The target was a HicB-like antitoxin domain-containing protein from a toxin-antitoxin system, or possibly one domain of it. Its binding site combined a helical surface with neighbouring strands and loops. All structures here were modelled, and every effect on binding was a prediction drawn from them rather than a measurement.

Target sequence: MRKKKISYKNRQLPVLIEKDEDGFYVVECPLFSGCYTQGKTLDEALKNIHEVIEICLKERENQKELKEYHPQELSFHTINLPDKLYA

Starting nanobody (VHH) sequence: QVQLVESGGGLAKPGGSLRLSCVATGTIFLIMLGGWYRQAPGKDRELVAEIFSSGNTNYADSVKGRFTISRDDAKNAVYLQMSDLKSEDTAVYYCNIYAYLRGRRPRLLHEYWGQGTRVTVSS

Computed backbone of the complex, before any changes:
Amino acid sequence: MRKKKISYKNRQLPVLIEKDEDGFYVVECPLFSGCYTQGKTLDEALKNIHEVIEICLKERENQKELKEYHPQELSFHTINLPDKLYA
Amino acid sequence: QVQLVESGGGLAKPGGSLRLSCVATGTIFLIMLGGWYRQAPGKDRELVAEIFSSGNTNYADSVKGRFTISRDDAKNAVYLQMSDLKSEDTAVYYCNIYAYLRGRRPRLLHEYWGQGTRVTVSS
């Protein structure tokens, strides 16, 4: 083993998952800038994003963000764009 | 395929300086995290310094104030400027890079290691 893994006990972090046009699962953690990955299956993508989150948490600013992260609600919404801007 | 080309190691006197270079070849879109690790004989590999795409850095306590990590994204390179070298800095130094590549899986993060470059500090 070339380096130790960092453990962050008992925390739940939000991830956004999309299946793209090529069939890959694209995952991001919106709490940290540049925290994204992909996988061929949902399970692979979730395993991969866990590793990327650990790497992001090596940065002190992200550790601070996690410490202050206490949302009262998490929800997902879509927003319609006007036809005139795309037509 | 990505390969890391390490250079700049060798023999130095105590108090001297060396500059390690790690240049990644291949279809790199973005180096997310670059760093240097070292391993002395009979010891575990340890982090020396790392630099994020944000420009933020981490250093081992033993090298703070003496070593400086930097990056050049145009060259896909990570550098370690080592100053005020001590005998305790003698080790094999390994470049470590986490990167996103151009191609079919552009959001998959890949890890790469260099082959190692020896640094010897002796009086």

Numbering is sequential along each chain. At the start, the binder's CDR1 and CDR2 lay against target Ile55, Lys58 and Glu59, while CDR3 ran along target Tyr36, Thr37 and Gln38 and reached Phe24. Each variant was built on the running best and compared with it.

## Variant 1: F52K+L108I

After F52K+L108I, the binder was predicted to bind more loosely. Binder Phe52 in CDR2 had rested against target Lys58 and Glu59, while Leu108 in CDR3 only grazed the target. The variant could not be placed reliably, but a lysine beside target Lys58 may have replaced useful packing with repulsion.

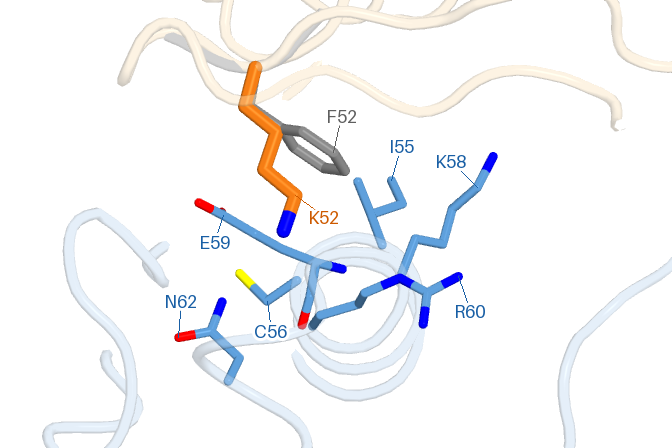
F52K laid onto the earlier pose near target Lys58 and Glu59, with the old side chain gray, the new one orange and target residues blue. Only one of the repeated predictions is pictured each time, with dashes for its possible hydrogen bonds; the text follows the consensus of the predictions, so the two can differ.

## Variant 2: M32N+Y100F

If tested, M32N+Y100F was expected to fall behind the running best. Binder Met32 in CDR1 had touched target Ile55, and Tyr100 in CDR3 had packed against target Tyr36 and hydrogen-bonded to its backbone. No dependable pose emerged. Asparagine is short and polar, and phenylalanine lacks tyrosine's hydroxyl, so either substitution could have been costly.

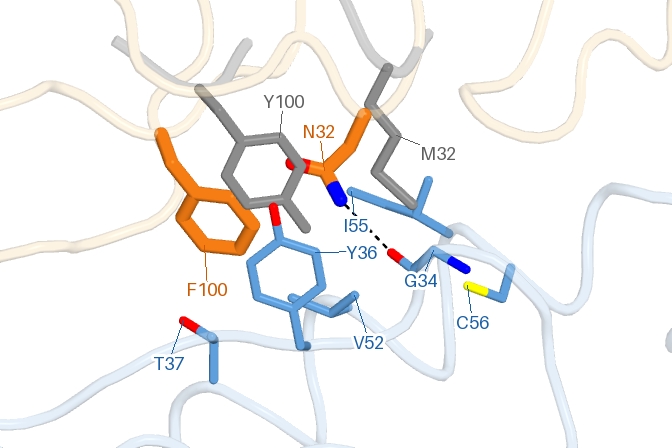
M32N and Y100F with target Tyr36, Val52 and Ile55.

## Variant 3: R107I

In the model, R107I seemed to diminish affinity. Binder Arg107 in CDR3 had lain across target Val26, Tyr36, Thr37 and Gln38, with backbone hydrogen bonds to Thr37 and Gln38. The starting design may have depended on that long side chain, although the variant's pose was too uncertain to tell.

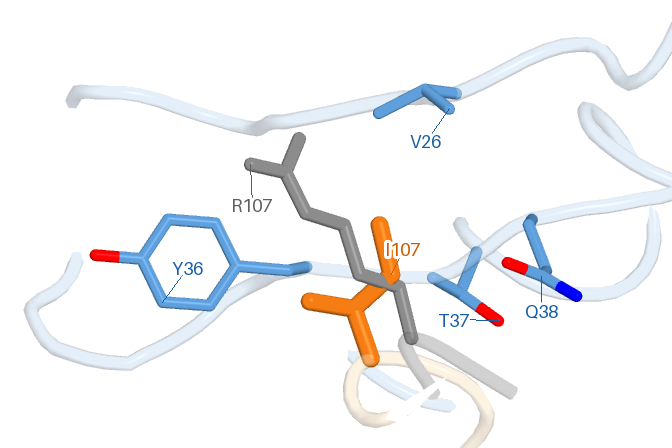
R107I with target Val26, Tyr36, Thr37 and Gln38.

## Variant 4: N96A+Y100V

After N96A+Y100V, weaker binding was predicted, and the starting design remained the running best. Binder Asn96 in CDR3 had hydrogen-bonded to target Lys3, and binder Tyr100 to the backbone of target Tyr36. Neither new side chain can make such bonds, a plausible cause that went unconfirmed without a reliable pose.

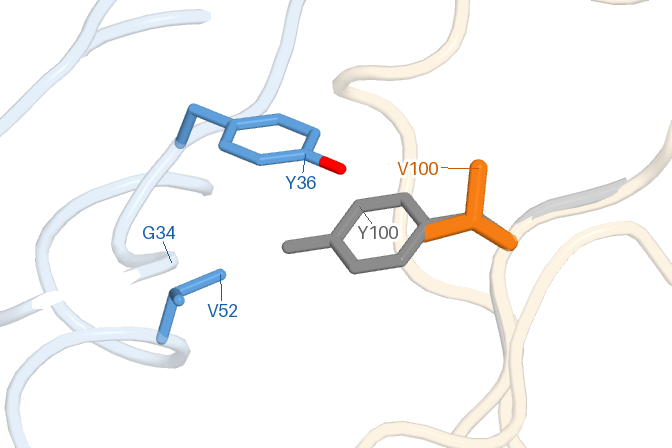
Y100V laid onto the earlier pose near target Gly34, Tyr36 and Val52.

## Variant 5: Y100R+R104E

Y100R+R104E was expected to come out far ahead of the running best, and both substitutions were carried forward. Binder Arg100 kept the contacts with target Tyr36 and added a hydrogen bond to the backbone of target Gly34. Arginine's long, donor-rich side chain suits exposed backbone carbonyls.

Further along CDR3, Arg104 had packed against target Phe24, whereas Glu104 only brushed target Gln38. Binder Arg105 also gained a salt bridge to target Glu44. Either substitution could have driven the improvement.

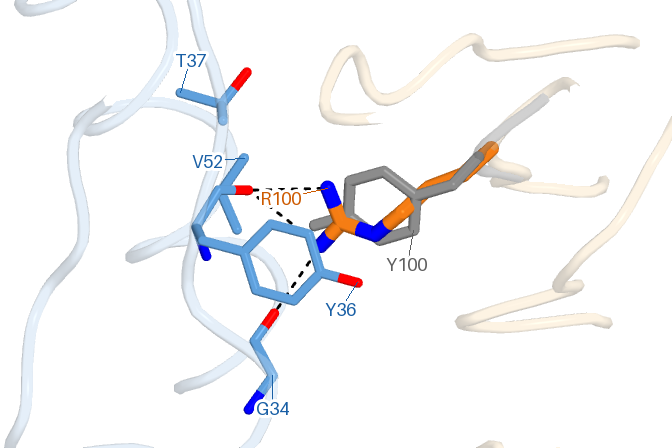
Y100R with target Gly34, Tyr36 and Thr37.

## Variant 6: F52W+R100Y

F52W+R100Y seemed to diminish computed affinity sharply. It removed binder Arg100, which had bonded to the backbone of target Gly34 and Tyr36, and enlarged the ring that had faced target Lys58 and Glu59. With no trustworthy pose, lost hydrogen bonding and crowding both remained possible explanations.

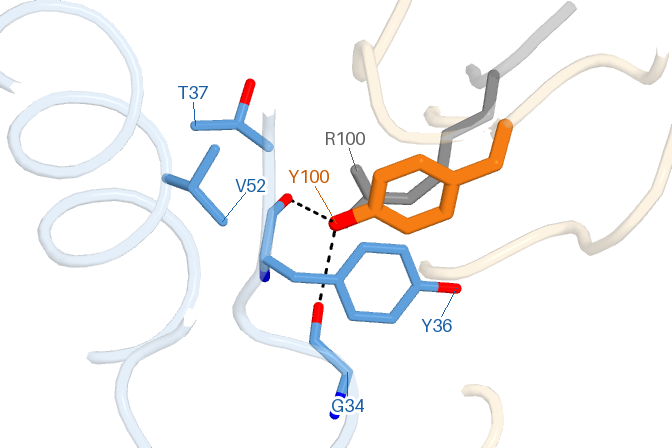
R100Y with target Gly34, Tyr36 and Thr37.

## Variant 7: L30N+S54W

After L30N+S54W, the binder was predicted to bind far more loosely. Binder Leu30 in CDR1 had scarcely met target Tyr36, while Ser54 in CDR2 had hydrogen-bonded to target Glu59. The variant found no convincing placement, perhaps because bulky tryptophan could not stand in for a small hydroxyl group.

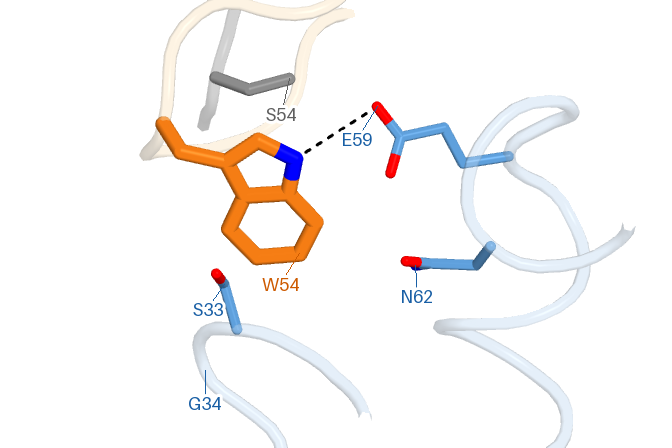
S54W with target Glu59 and Asn62.

## Variant 8: R107I

R107I, now made alongside Arg100 and Glu104, was expected to beat the running best and was kept. Binder Ile107 gave up arginine's packing against target Val26 and Thr37, but retained the backbone hydrogen bonds and paired main chain to main chain with target Gln38. Binder Arg105 gained salt bridges to target Asp20 and Asp22, and binder Pro106 settled against target Phe24. Binder Glu50 lost its salt bridge to target Lys58.

Isoleucine favors extended conformations, which may have helped CDR3 align with the target strand. Since the same substitution had hurt the starting design, its benefit apparently depended on the surrounding loop.

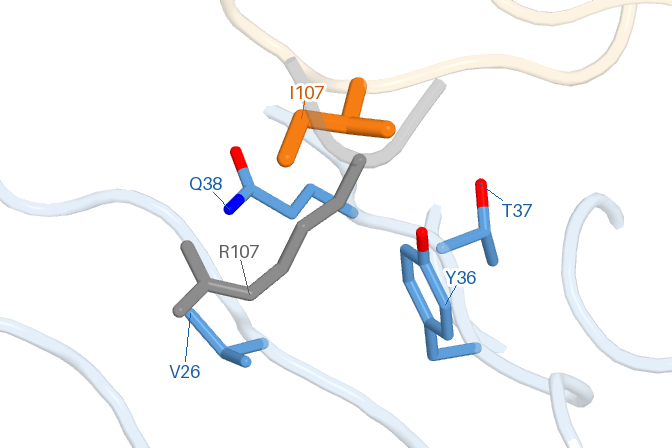
R107I beside target Val26, Tyr36, Thr37 and Gln38.

## Variant 9: R105V+I107R

R105V+I107R appeared to lower predicted affinity. Binder Val105 still touched target Phe24 but could not form arginine's salt bridges to target Asp20 and Asp22. Binder Arg107 regained broad packing while losing backbone bonding to target Thr37, and binder Pro106 lost its hold on target Phe24, Gln38 and Lys40. The extra packing probably could not offset these losses.

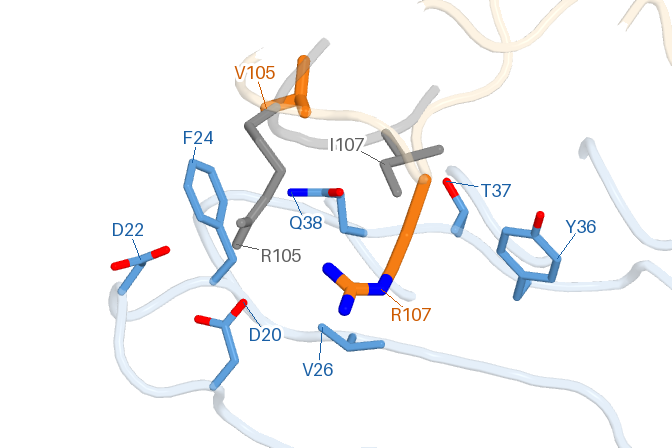
R105V and I107R with target Asp20, Asp22, Phe24 and Gln38.

## Variant 10: R100N+P106D

After R100N+P106D, much looser binding was predicted, and the pose was unresolved. Binder Pro106 had nestled against target Phe24, Gln38, Gly39 and Lys40, where charged aspartate would probably pack poorly. Asparagine at binder position 100 may also have been too short to span target Gly34 and Tyr36 as arginine had.

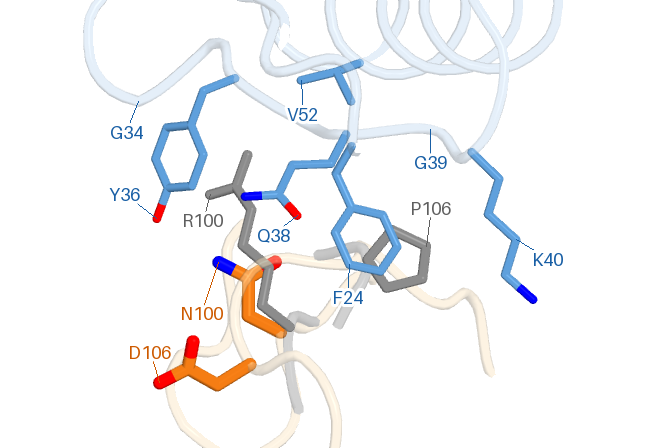
R100N and P106D laid onto the earlier pose near target Phe24, Gly34, Tyr36 and Lys40.

## Variant 11: L33I+N58R

If tested, L33I+N58R was expected to finish level with the running best, so it was not kept. In CDR1, Ile33 retained leucine's contact with target Lys58 but lost target Ile55. In CDR2, Arg58 replaced a hydrogen bond to the backbone of target Lys58 with a nearby like charge. The returning salt bridge from binder Glu50 to that lysine may have compensated.

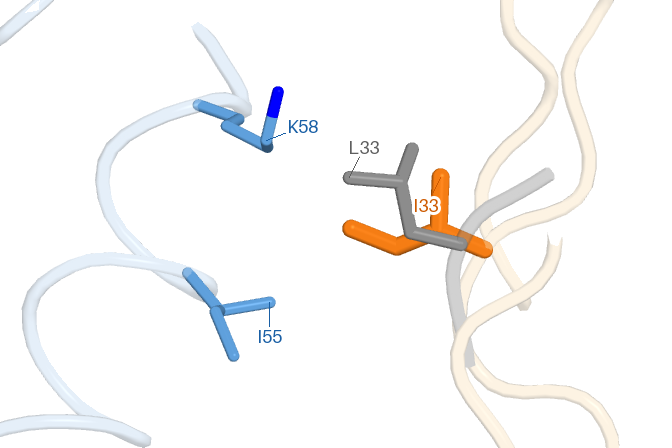
L33I with target Ile55 and Lys58.

## Variant 12: P106Y

P106Y seemed to reduce modelled affinity greatly. Binder Tyr106 still reached target Phe24 and Lys40, but lost proline's contacts with target Gln38 and Gly39. This lone substitution suggested that proline's compact fit, or its restraint of the backbone, mattered more than a large aromatic surface.

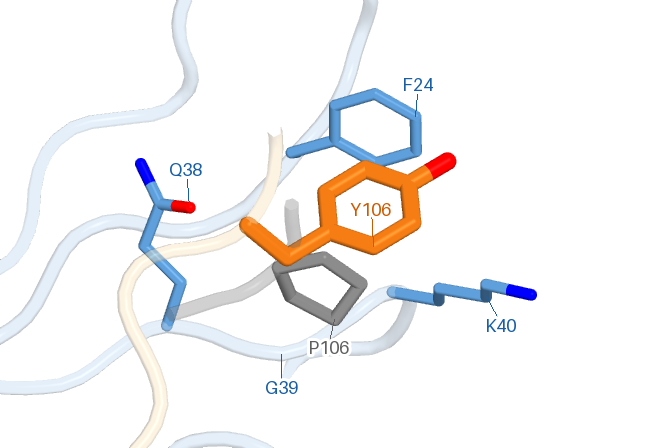
P106Y with target Phe24, Gln38, Gly39 and Lys40.

## Variant 13: L109N

After L109N, the binder was predicted to bind far more weakly. Binder Leu109 in CDR3 had covered Val52 and Ile55 on the target helix, whereas Asn109 made only glancing contact. A polar amide likely suited this hydrophobic patch poorly, and hydrogen bonds gained elsewhere did not make up the difference.

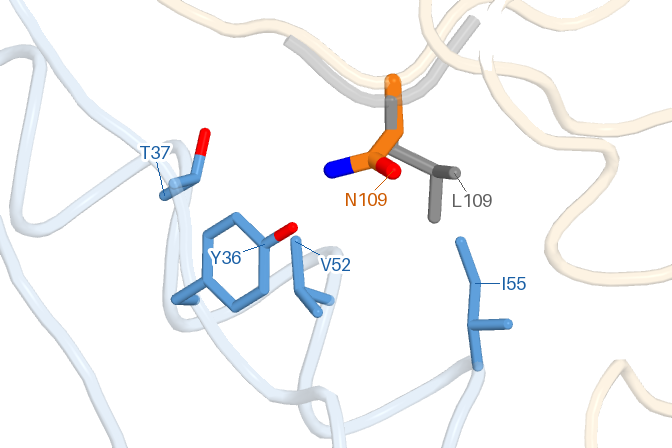
L109N with target Tyr36, Val52 and Ile55.

## Variant 14: Y98F+P106G

Y98F+P106G was expected to land far behind the running best. In CDR3, Phe98 packed against target Ile55 as tyrosine had. Binder Gly106, however, lost proline's packing, and neighbouring Ile107 lost its backbone bonds to target Thr37 and Gln38. Glycine's flexibility may have loosened the loop, though its effect was not isolated.

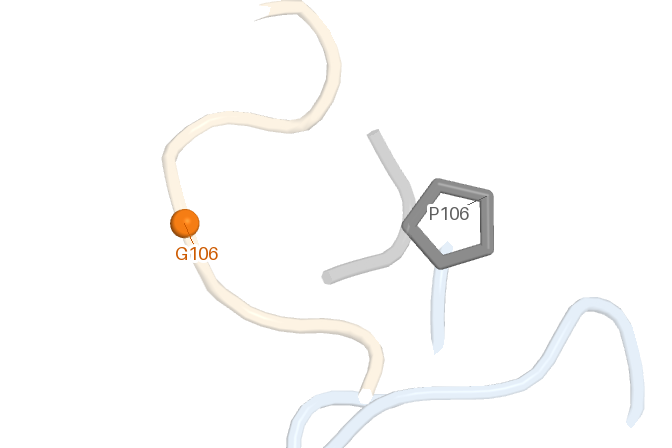
P106G, with the old binder laid onto the new pose and no target residue near enough to draw.

## Variant 15: F29S+L30N

F29S+L30N seemed to enhance predicted affinity, and the variant became the running best. Neither original CDR1 residue had steadily touched the target. Afterwards, binder Ser29 still had no steady contact and binder Asn30 only skimmed target Tyr36, so the contacts did not explain the gain.

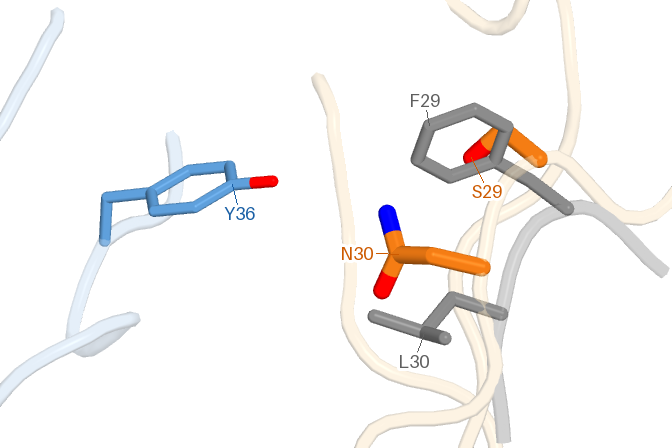
F29S and L30N with target Tyr36.

## Variant 16: M32V+I107T

After M32V+I107T, the binder was predicted to hold on far less tightly. Binder Met32 had reached target Val52, Ile55 and Cys56, contacts that the shorter valine lost. Binder Thr107 hydrogen-bonded to target Gln38 but lacked isoleucine's backbone pairing, and binder Arg105 lost its salt bridges. Both the helix and strand contacts thus appeared to suffer.

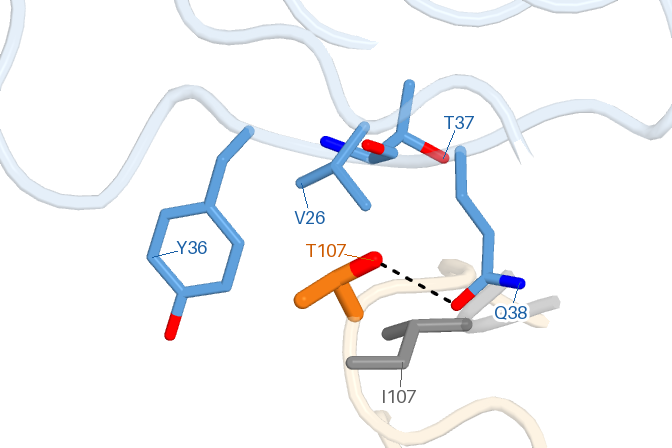
I107T with target Tyr36, Thr37 and Gln38.

## Variant 17: R105P

If tested, R105P was expected to trail the running best by a wide margin. Binder Arg105 had formed salt bridges to target Asp20 and Asp22, leaned on Phe24 and hydrogen-bonded to Gln38, whereas proline only grazed Gln38. Binder Pro106 and Met32 also lost packing, suggesting disruption beyond the missing charge.

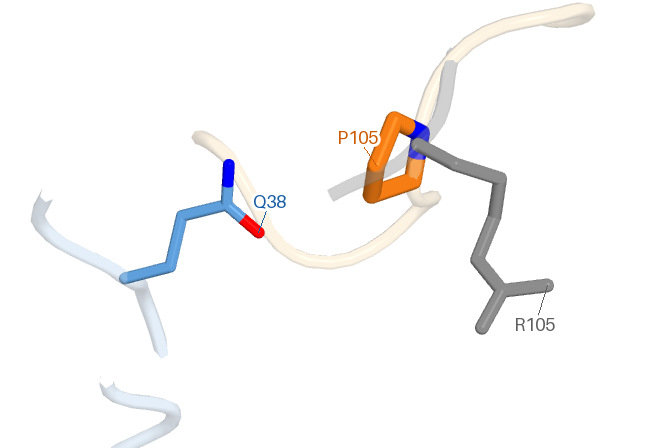
R105P near target Gln38, with the old binder laid onto the new pose.

## The final design and what the target wanted

The overall best was variant 15, carrying F29S+L30N+Y100R+R104E+R107I. It was predicted to bind far better than the starting design, with a confidently modelled interface.

Final sequence: QVQLVESGGGLAKPGGSLRLSCVATGTISNIMLGGWYRQAPGKDRELVAEIFSSGNTNYADSVKGRFTISRDDAKNAVYLQMSDLKSEDTAVYYCNIYARLRGERPILLHEYWGQGTRVTVSS

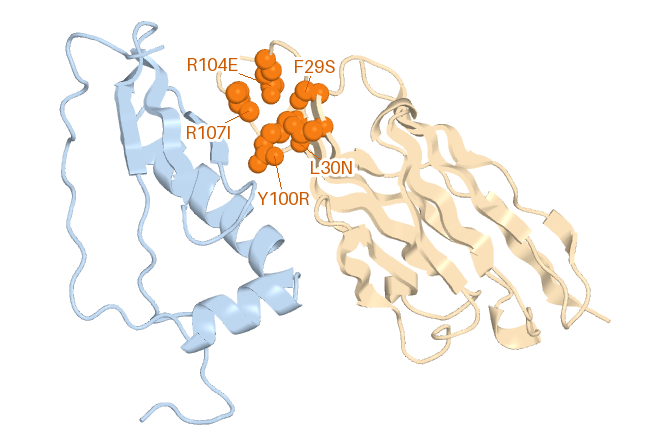
The final complex, with the target pale blue, the binder pale orange and side chains that differ from the start as orange spheres.

The predictions favored a CDR3 fitted closely to the target's strands. Binder Arg100 supplied hydrogen bonds to the backbone of target Gly34 and Tyr36, and binder Arg105 offered positive charge to target Asp20 and Asp22. A compact, rigid proline suited binder position 106, beside target Phe24. Isoleucine at binder position 107 paired with the target strand, but was favored only once Y100R+R104E was present.

On the target helix, the predictions favored hydrophobic cover for Val52 and Ile55, most clearly from binder Leu109 and probably from Met32. Binder Phe52, Ser54 and Asn56 provided an aromatic ring and small hydrogen-bond donors around target Glu59, though none was varied alone. Small polar residues were favored as a pair at binder positions 29 and 30.

The changes to avoid, by these predictions, were removing Arg105 or Pro106, making position 109 polar, and disturbing the binder's backbone pairing with target Thr37 and Gln38. Regaining the salt bridge between binder Glu50 and target Lys58 did not rescue variants that gave up these CDR3 contacts.